Substitutions in a minibinder against a ChsH2 OB-fold protein

The target is the ChsH2 C-terminal OB-fold domain-containing protein from the Terrabacteria group.

Target sequence, possibly one domain of the protein: MASKGTVHTYTVLHLDLDGSPLAEPQIMAFVKLDGSDGGLVHRLGGVNPDEVEIGMTVEAVFKARGEREGSILDIEYFKPQ

Starting binder sequence: HHPRRRRIYIYMETKAPKKKGSSSSAEEPEKYTVEFEIEAPEGSEEEILEKAEEKAEKIAKELGVDEEEFVALFRAAVLLLLA

Predicted structure:
């Protein structure tokens, strides 16, 4: 239930902190979680930067069951629903 | 001895809804190219984050986007790049 949300704001990272290009662009998003006023900032995966849009529905991808701690720290990334 | 200062480059292509002042319904989210430089001592991750947050807050105010979301987003992005 709280594992789904909507992209509210996002940023695409093309450069490292020294100004050199990243091997692959990285996407960070503020995800508004379904059923709450709150959100979570996390990376997106399984999607290219040009495919992301505000209002896009996403779902959490969790760590393997043996590695889970039973918290939001169990999320590895969000992907398009 | 004093630590050498480093130039840290922040460049991010961001999409965010406008927070206020919109007179248009159905307004599309704005795309912002956000770039700035930070000078900080080598290896000073906490100082880098603090300065990035200060700059991100100022930029959010100028752009009219949600400051808390914008700063959180930029902080997380910088942490990713520091790792």
């Amino acid at each position: 239930m709280a594992s789904k949300g909507t992209v509210h704001t996002y940023t695409v990272l093309h450069l490292d902190l020294d100004g050199s290009p990243l091997a692959e662009p990285q996407i960070m998003a503020f995800v508004k979680l379904d059923g709450s006023d709150g959100g979570l900032v996390h990376r997106l995966g399984g999607v290219n930067p040009d495919e992301v849009e505000i209002g896009m529905t996403v779902e959490a991808v969790f760590k393997a069951r043996g590695e889970r701690e039973g918290s939001i720290l169990d999320i590895e990334y969000f992907k398009p629903q | 001895h004093h630590p050498r200062r480093r130039r840290i480059y922040i460049y991010m292509e961001t999409k965010a809804p406008k927070k206020k002042g919109s007179s248009s319904s159905a307004e599309e989210p704005e795309k912002y190219t956000v770039e700035f430089e930070i000078e900080a001592p080598e290896g000073s991750e906490e100082e880098i984050l603090e300065k990035a947050e200060e700059k991100a807050e100022k930029i959010a105010k100028e752009l009219g986007v949600d400051e808390e979301e914008f700063v959180a987003l930029f902080r997380a992005a910088v942490l990713l790049l520091l790792a």

All structures and binding effects here are computed rather than measured, and they may be mistaken.

1. For R7→Y, E13→R, E69→D and L80→Q together, predicted binding to the target is lower, so the starting binder remains the working design. In the binder's second helix, the shorter D69 keeps a hydrogen bond to target H8 but loses the one to T9 and the salt bridge with K32. Q80 adds a hydrogen bond to target Q26, R13 retains the glutamate's contacts, and Y7 makes no lasting contact. The losses at 69 may matter, but that substitution is not isolated.

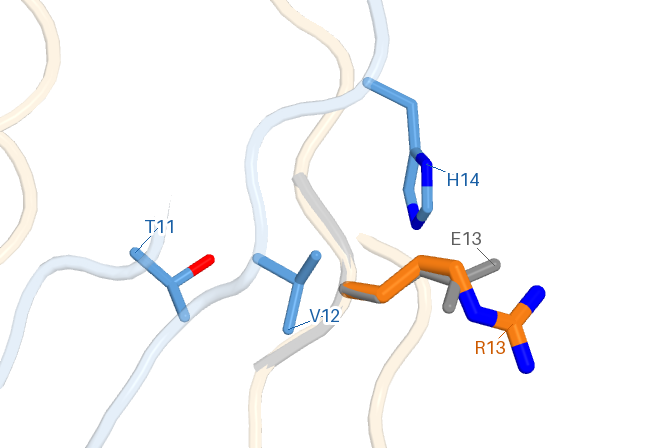
E13→R beside target T11, V12 and H14, with the old side chain gray, the new one orange and target residues blue. In every panel, a dashed line is a polar contact in that particular model; some don't hold up in repeat predictions, and the text doesn't count them.

2. The complex between the target and the L73→N variant is predicted to be weaker than that of the working design. The helix leucine lies against target T9, Y10, T11, M28 and A29. Asparagine hydrogen-bonds to T11 and the backbone of T9 and M28, but packs only against M28. The new bonds probably fail to repay the lost packing and the cost of stripping water from an amide.

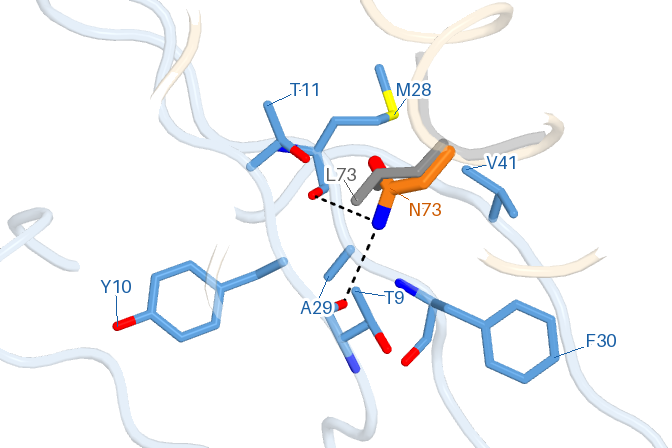
L73→N with target T9, Y10, T11, M28, A29, F30 and V41.

3. With A76→P, the binder is expected to bind much less tightly. Proline keeps alanine's contact with target V41 and adds M28, but binder L73 loses M28 and binder E69 loses its hydrogen bond to T9. Proline cannot donate a backbone hydrogen bond, so it probably distorts the helix carrying these residues.

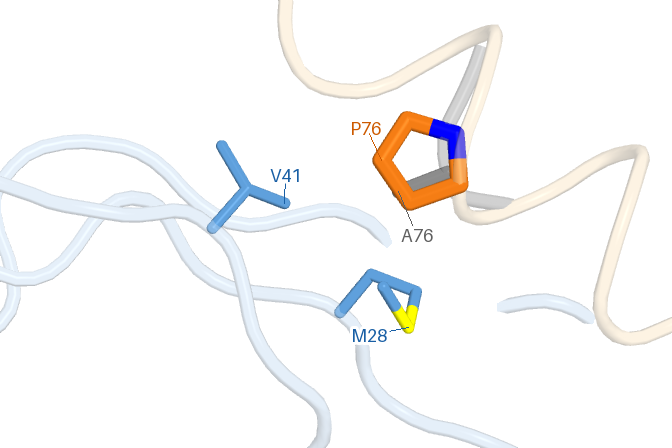
A76→P with target M28 and V41.

4. For Y11→F, predicted binding is about steady, and the working design keeps tyrosine. Either ring, on the binder's second strand, rests against target L15, so the hydroxyl appears dispensable.

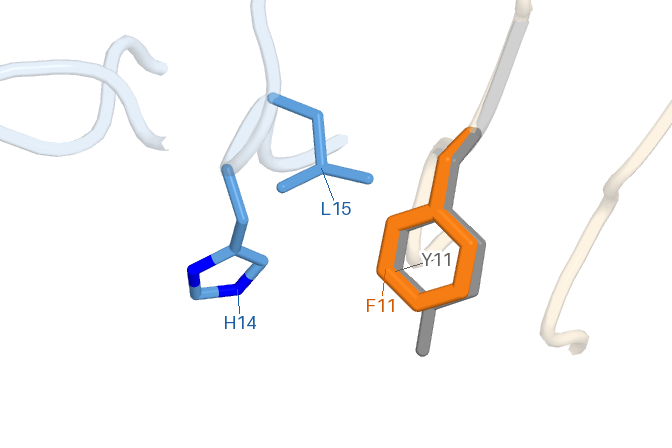
Y11→F with target H14 and L15.

5. The I8→Y variant is predicted to form a tighter complex, and it becomes the working design. Both residues, on the binder's first strand, pack against L17 in a target loop. The broader ring may cover that leucine better, although the unchanged contacts do not explain the gain.

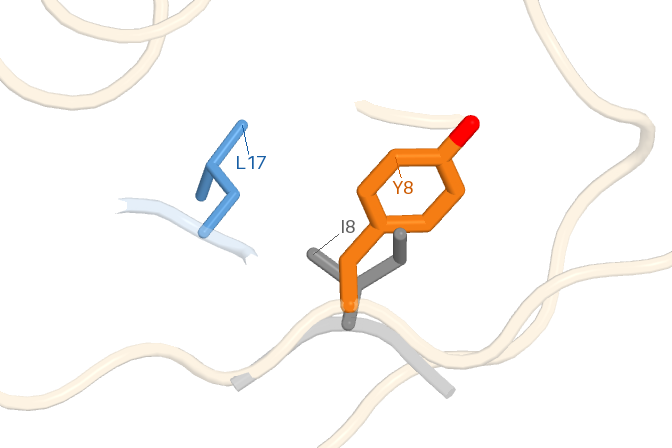
I8→Y with target L17.

6. With I10→V, L73→F, L81→F and L82→V, the binder is expected to bind far less tightly. F73 gains target F30 and V41 but loses M28, while F81 trades target L22 for D16. V82 still meets target L17, and the loop residue V10 has no lasting contact. Binder A77 also loses target L13. Two bulky rings may unseat the helix, though their effects cannot be separated from the rest.

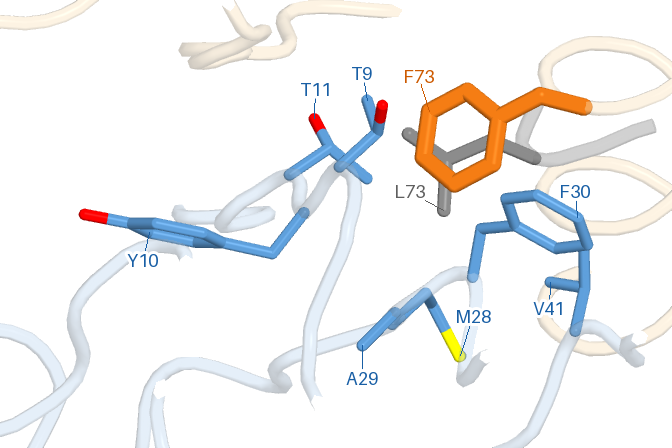
L73→F with target T9, Y10, T11, M28, A29, F30 and V41.

7. For E69→A, A77→Y, L80→V and L81→N, predicted binding is much lower. A69 cannot hydrogen-bond to target H8 or T9, V80 only grazes Q26 and M28, and N81 gives up L13 and L22. Y77 reaches target L17 and the backbone of L15, which apparently does not offset the combined losses along the helix.

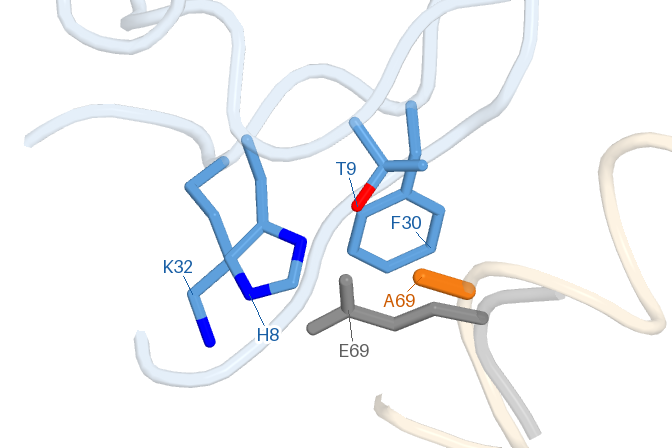
E69→A with target H8, T9, F30 and K32.

8. The A76→G complex is predicted to be about as tight as that of the working design, which retains alanine. Glycine only brushes target M28 and V41, so alanine's contact with V41 seems to contribute little. This supports the idea that proline's cost comes from its effect on the backbone.

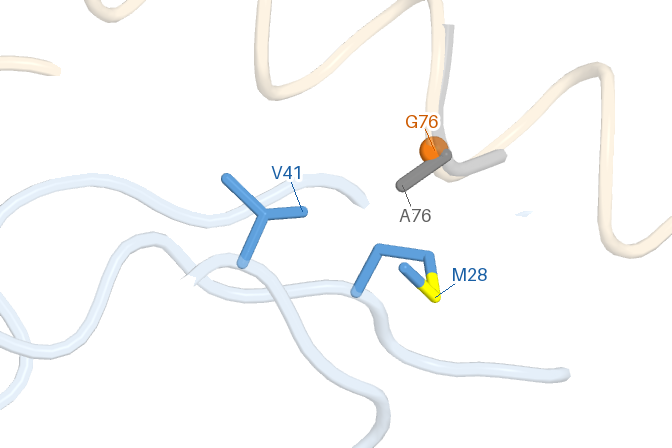
A76→G with target M28 and V41.

9. With I10→P, P17→L, S23→G and F74→I, the binder is expected to bind more tightly, and all four substitutions enter the working design. P10 packs against target L17, which isoleucine only grazed. On the second strand, the binder's new L17 meets target I54, whereas proline lay against H8. G23 and I74, like their predecessors, have no stable target contact. The new hydrophobic pairings could help, but no single substitution can be credited from this variant.

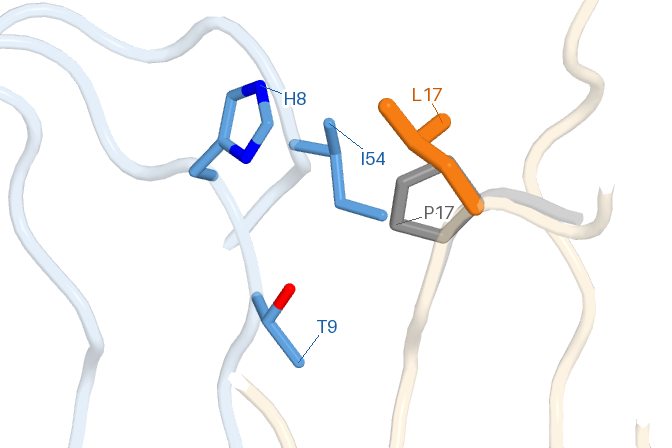
P17→L with target H8, T9 and I54.

10. For R6→F, Y9→F, L80→M and L81→I, predicted binding is lower. F6 loses arginine's faint contact with target D18, while F9 preserves the backbone hydrogen bond to target L17. M80 extends to target R43, but I81 no longer reaches L22. Branching closer to the backbone may suit position 81 poorly, though the cause is unresolved.

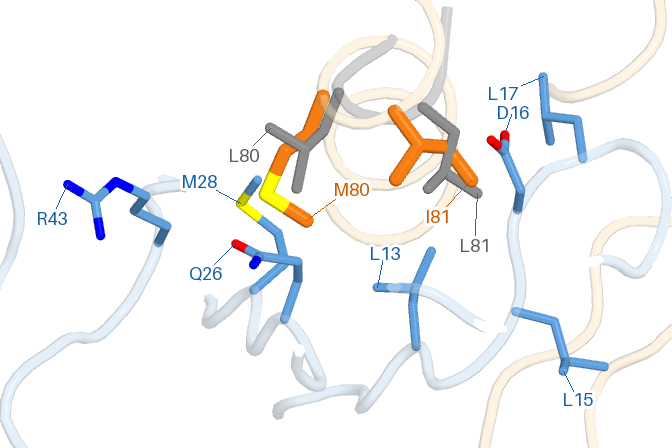
L81→I and L80→M with target L13, L15, D16, L17, Q26, M28 and R43.

11. The complex with the A77→Y variant is predicted to be far weaker. Tyrosine keeps alanine's contact with target L13 and adds L17, but binder L81, one helical turn away, loses L13. The ring probably crowds a space suited to a methyl group, and it may also have contributed to the outcome of variant 7.

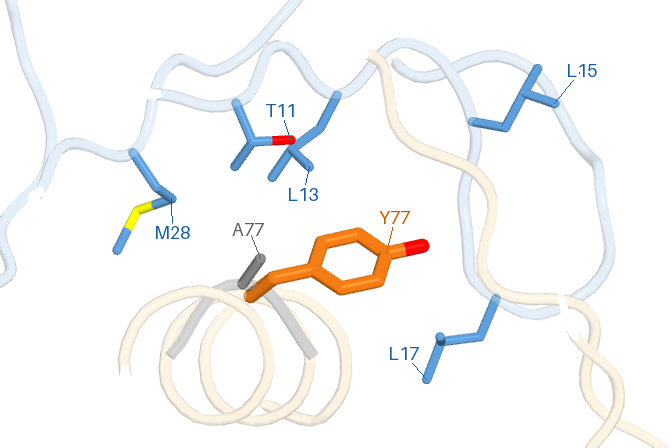
A77→Y with target T11, L13, L15, L17 and M28.

12. With E13→R, the binder is expected to bind much less tightly. This second-strand residue still pairs with the backbone of target V12 but loses its backbone hydrogen bond to T11. Hydrogen bonds from binder Y9 to target L17 and from binder E69 to target T9 also vanish, although binder Y11 gains one to H14. The charge reversal may shift the strand pairing. R13 kept its contacts in variant 1, so the disturbance seems to depend on the surrounding sequence.

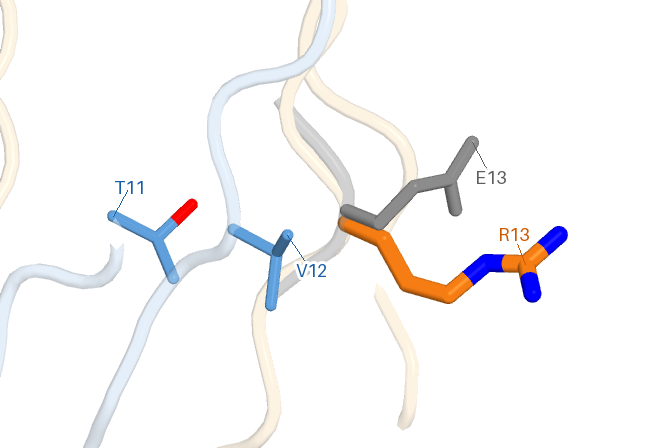
E13→R with target T11 and V12.

13. For M12→V, E13→Y, L81→F and L82→E, predicted binding is far lower. V12 loses methionine's packing against target T11 and L13. Y13 lies against target Y10 and V12 without the former backbone hydrogen bonds, and binder T14 loses T11. On the helix, F81 drops target D16 and the charged E82 scarcely reaches L17. Disrupted strand pairing is one plausible cause.

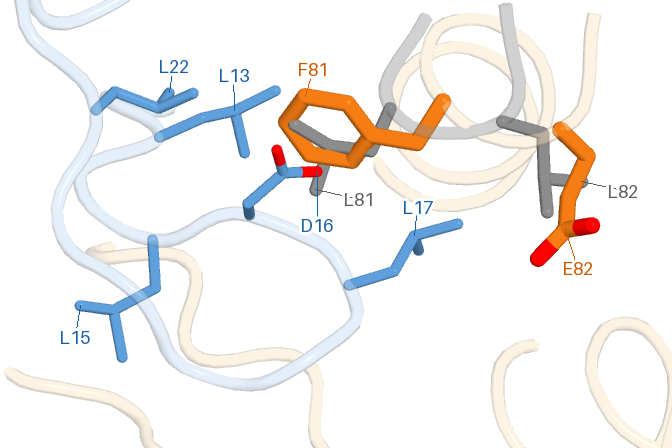
L81→F and L82→E with target L13, L15, D16, L17 and L22.

14. The variant with P10→I, E13→M, A72→D and A76→P is predicted to form a much weaker complex. I10 still meets target L17, D72 remains at the fringe of V41, and P76 keeps its V41 contact. M13 loses the hydrogen bond to target T11, and binder E69 loses T9 and F30. Variant 3 suggests that the helix proline could account for much of the decline.

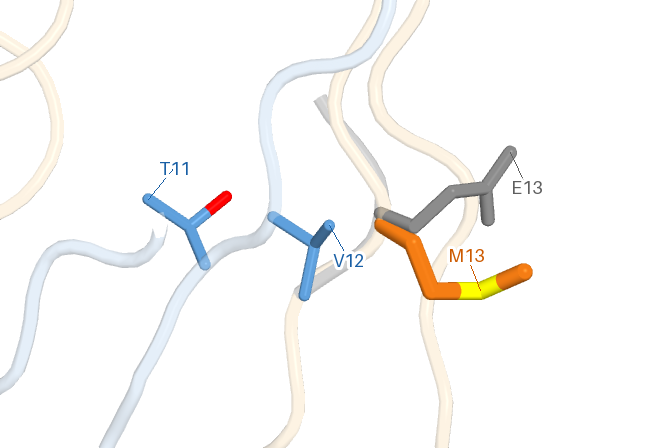
E13→M with target T11 and V12.

15. With P10→I alone, the binder is expected to bind about as tightly, and proline stays. Both residues pack against target L17 here. Since reversal costs little, the gain in variant 9 probably lies among its other three substitutions.

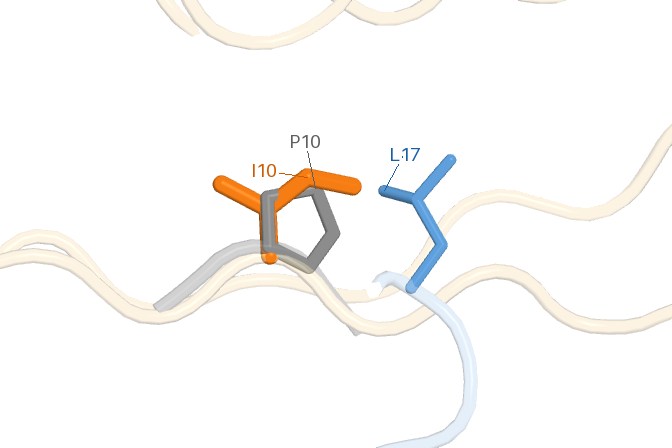
P10→I with target L17.

16. For A16→H, predicted binding is lower. The strand alanine only skims target T9 and I54, whereas histidine hydrogen-bonds to T9. However, binder E69 loses its own bond to T9, and binder M12 and T14 lose contacts with T11. Histidine seems to compete with an existing partner and disturb its strand.

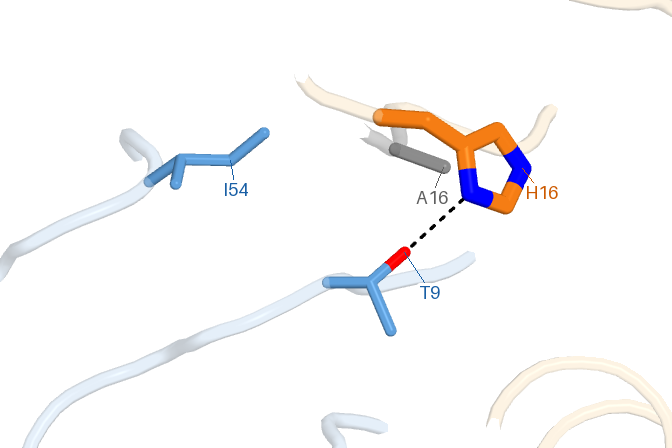
A16→H with target T9 and I54.

17. The complex with the M12→W, E13→D, T14→V and A77→E variant is predicted to be far weaker. W12 keeps target L13 but loses T11, D13 exchanges its hydrogen bond to T11 for one to H14, and V14 lacks the hydroxyl that bonded to T11. E77 bonds to T11 instead, but brings a charge against the nonpolar L13 and M28. Both the altered strand and this charge may contribute.

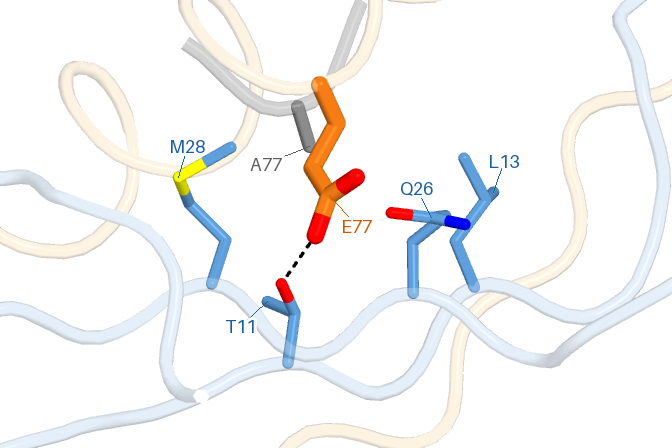
A77→E with target T11, L13, Q26 and M28.

18. With M12→Y, K15→F, E69→Q and A76→I, the binder is expected to bind much less tightly. Y12 preserves methionine's contacts, and I76 adds target M28. F15, however, loses lysine's backbone pairing with target Y10 and its packing against Y10 and I54, while Q69 forms neither hydrogen bond to H8 or T9. These losses at neighboring anchor points probably outweigh the added contact.

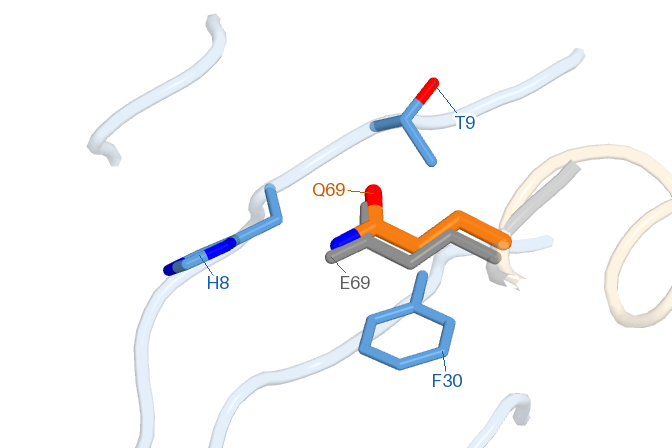
E69→Q with target H8, T9 and F30.

The best design overall is variant 9, which carries I8→Y, I10→P, P17→L, S23→G and F74→I. It is predicted to bind more tightly than the starting binder, with a confidently modelled interface.

Final binder sequence: HHPRRRRYYPYMETKALKKKGSGSSAEEPEKYTVEFEIEAPEGSEEEILEKAEEKAEKIAKELGVDEEEFVALIRAAVLLLLA

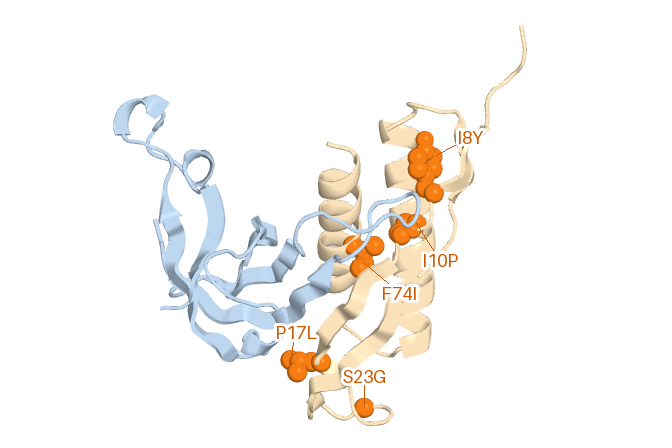
The final complex, with the target pale blue, the binder pale orange and side chains that differ from the start as orange spheres.

The predictions favor a binder that pairs a strand with target Y10 to V12 and lays a helix across the adjoining surface. On the strand, they favor keeping M12, E13, T14 and K15, with a small residue at 16, although only 13 and 16 are tested singly. Tyrosine at binder position 8 suits target L17, either tyrosine or phenylalanine at 11 suits target L15, and position 10 accepts proline or isoleucine. Leucine at 17 may help by meeting target I54.

On the helix, the predictions favor leucine at 73 and small side chains at 76 and 77. Less directly, they support glutamate at 69 for target H8 and T9, and leucines at 80 to 82 for the surface around target L13, L17, L22 and M28. They disfavor asparagine at 73, proline at 76, tyrosine at 77, arginine at 13 and histidine at 16. Each of these gains some contact in the model while costing established ones.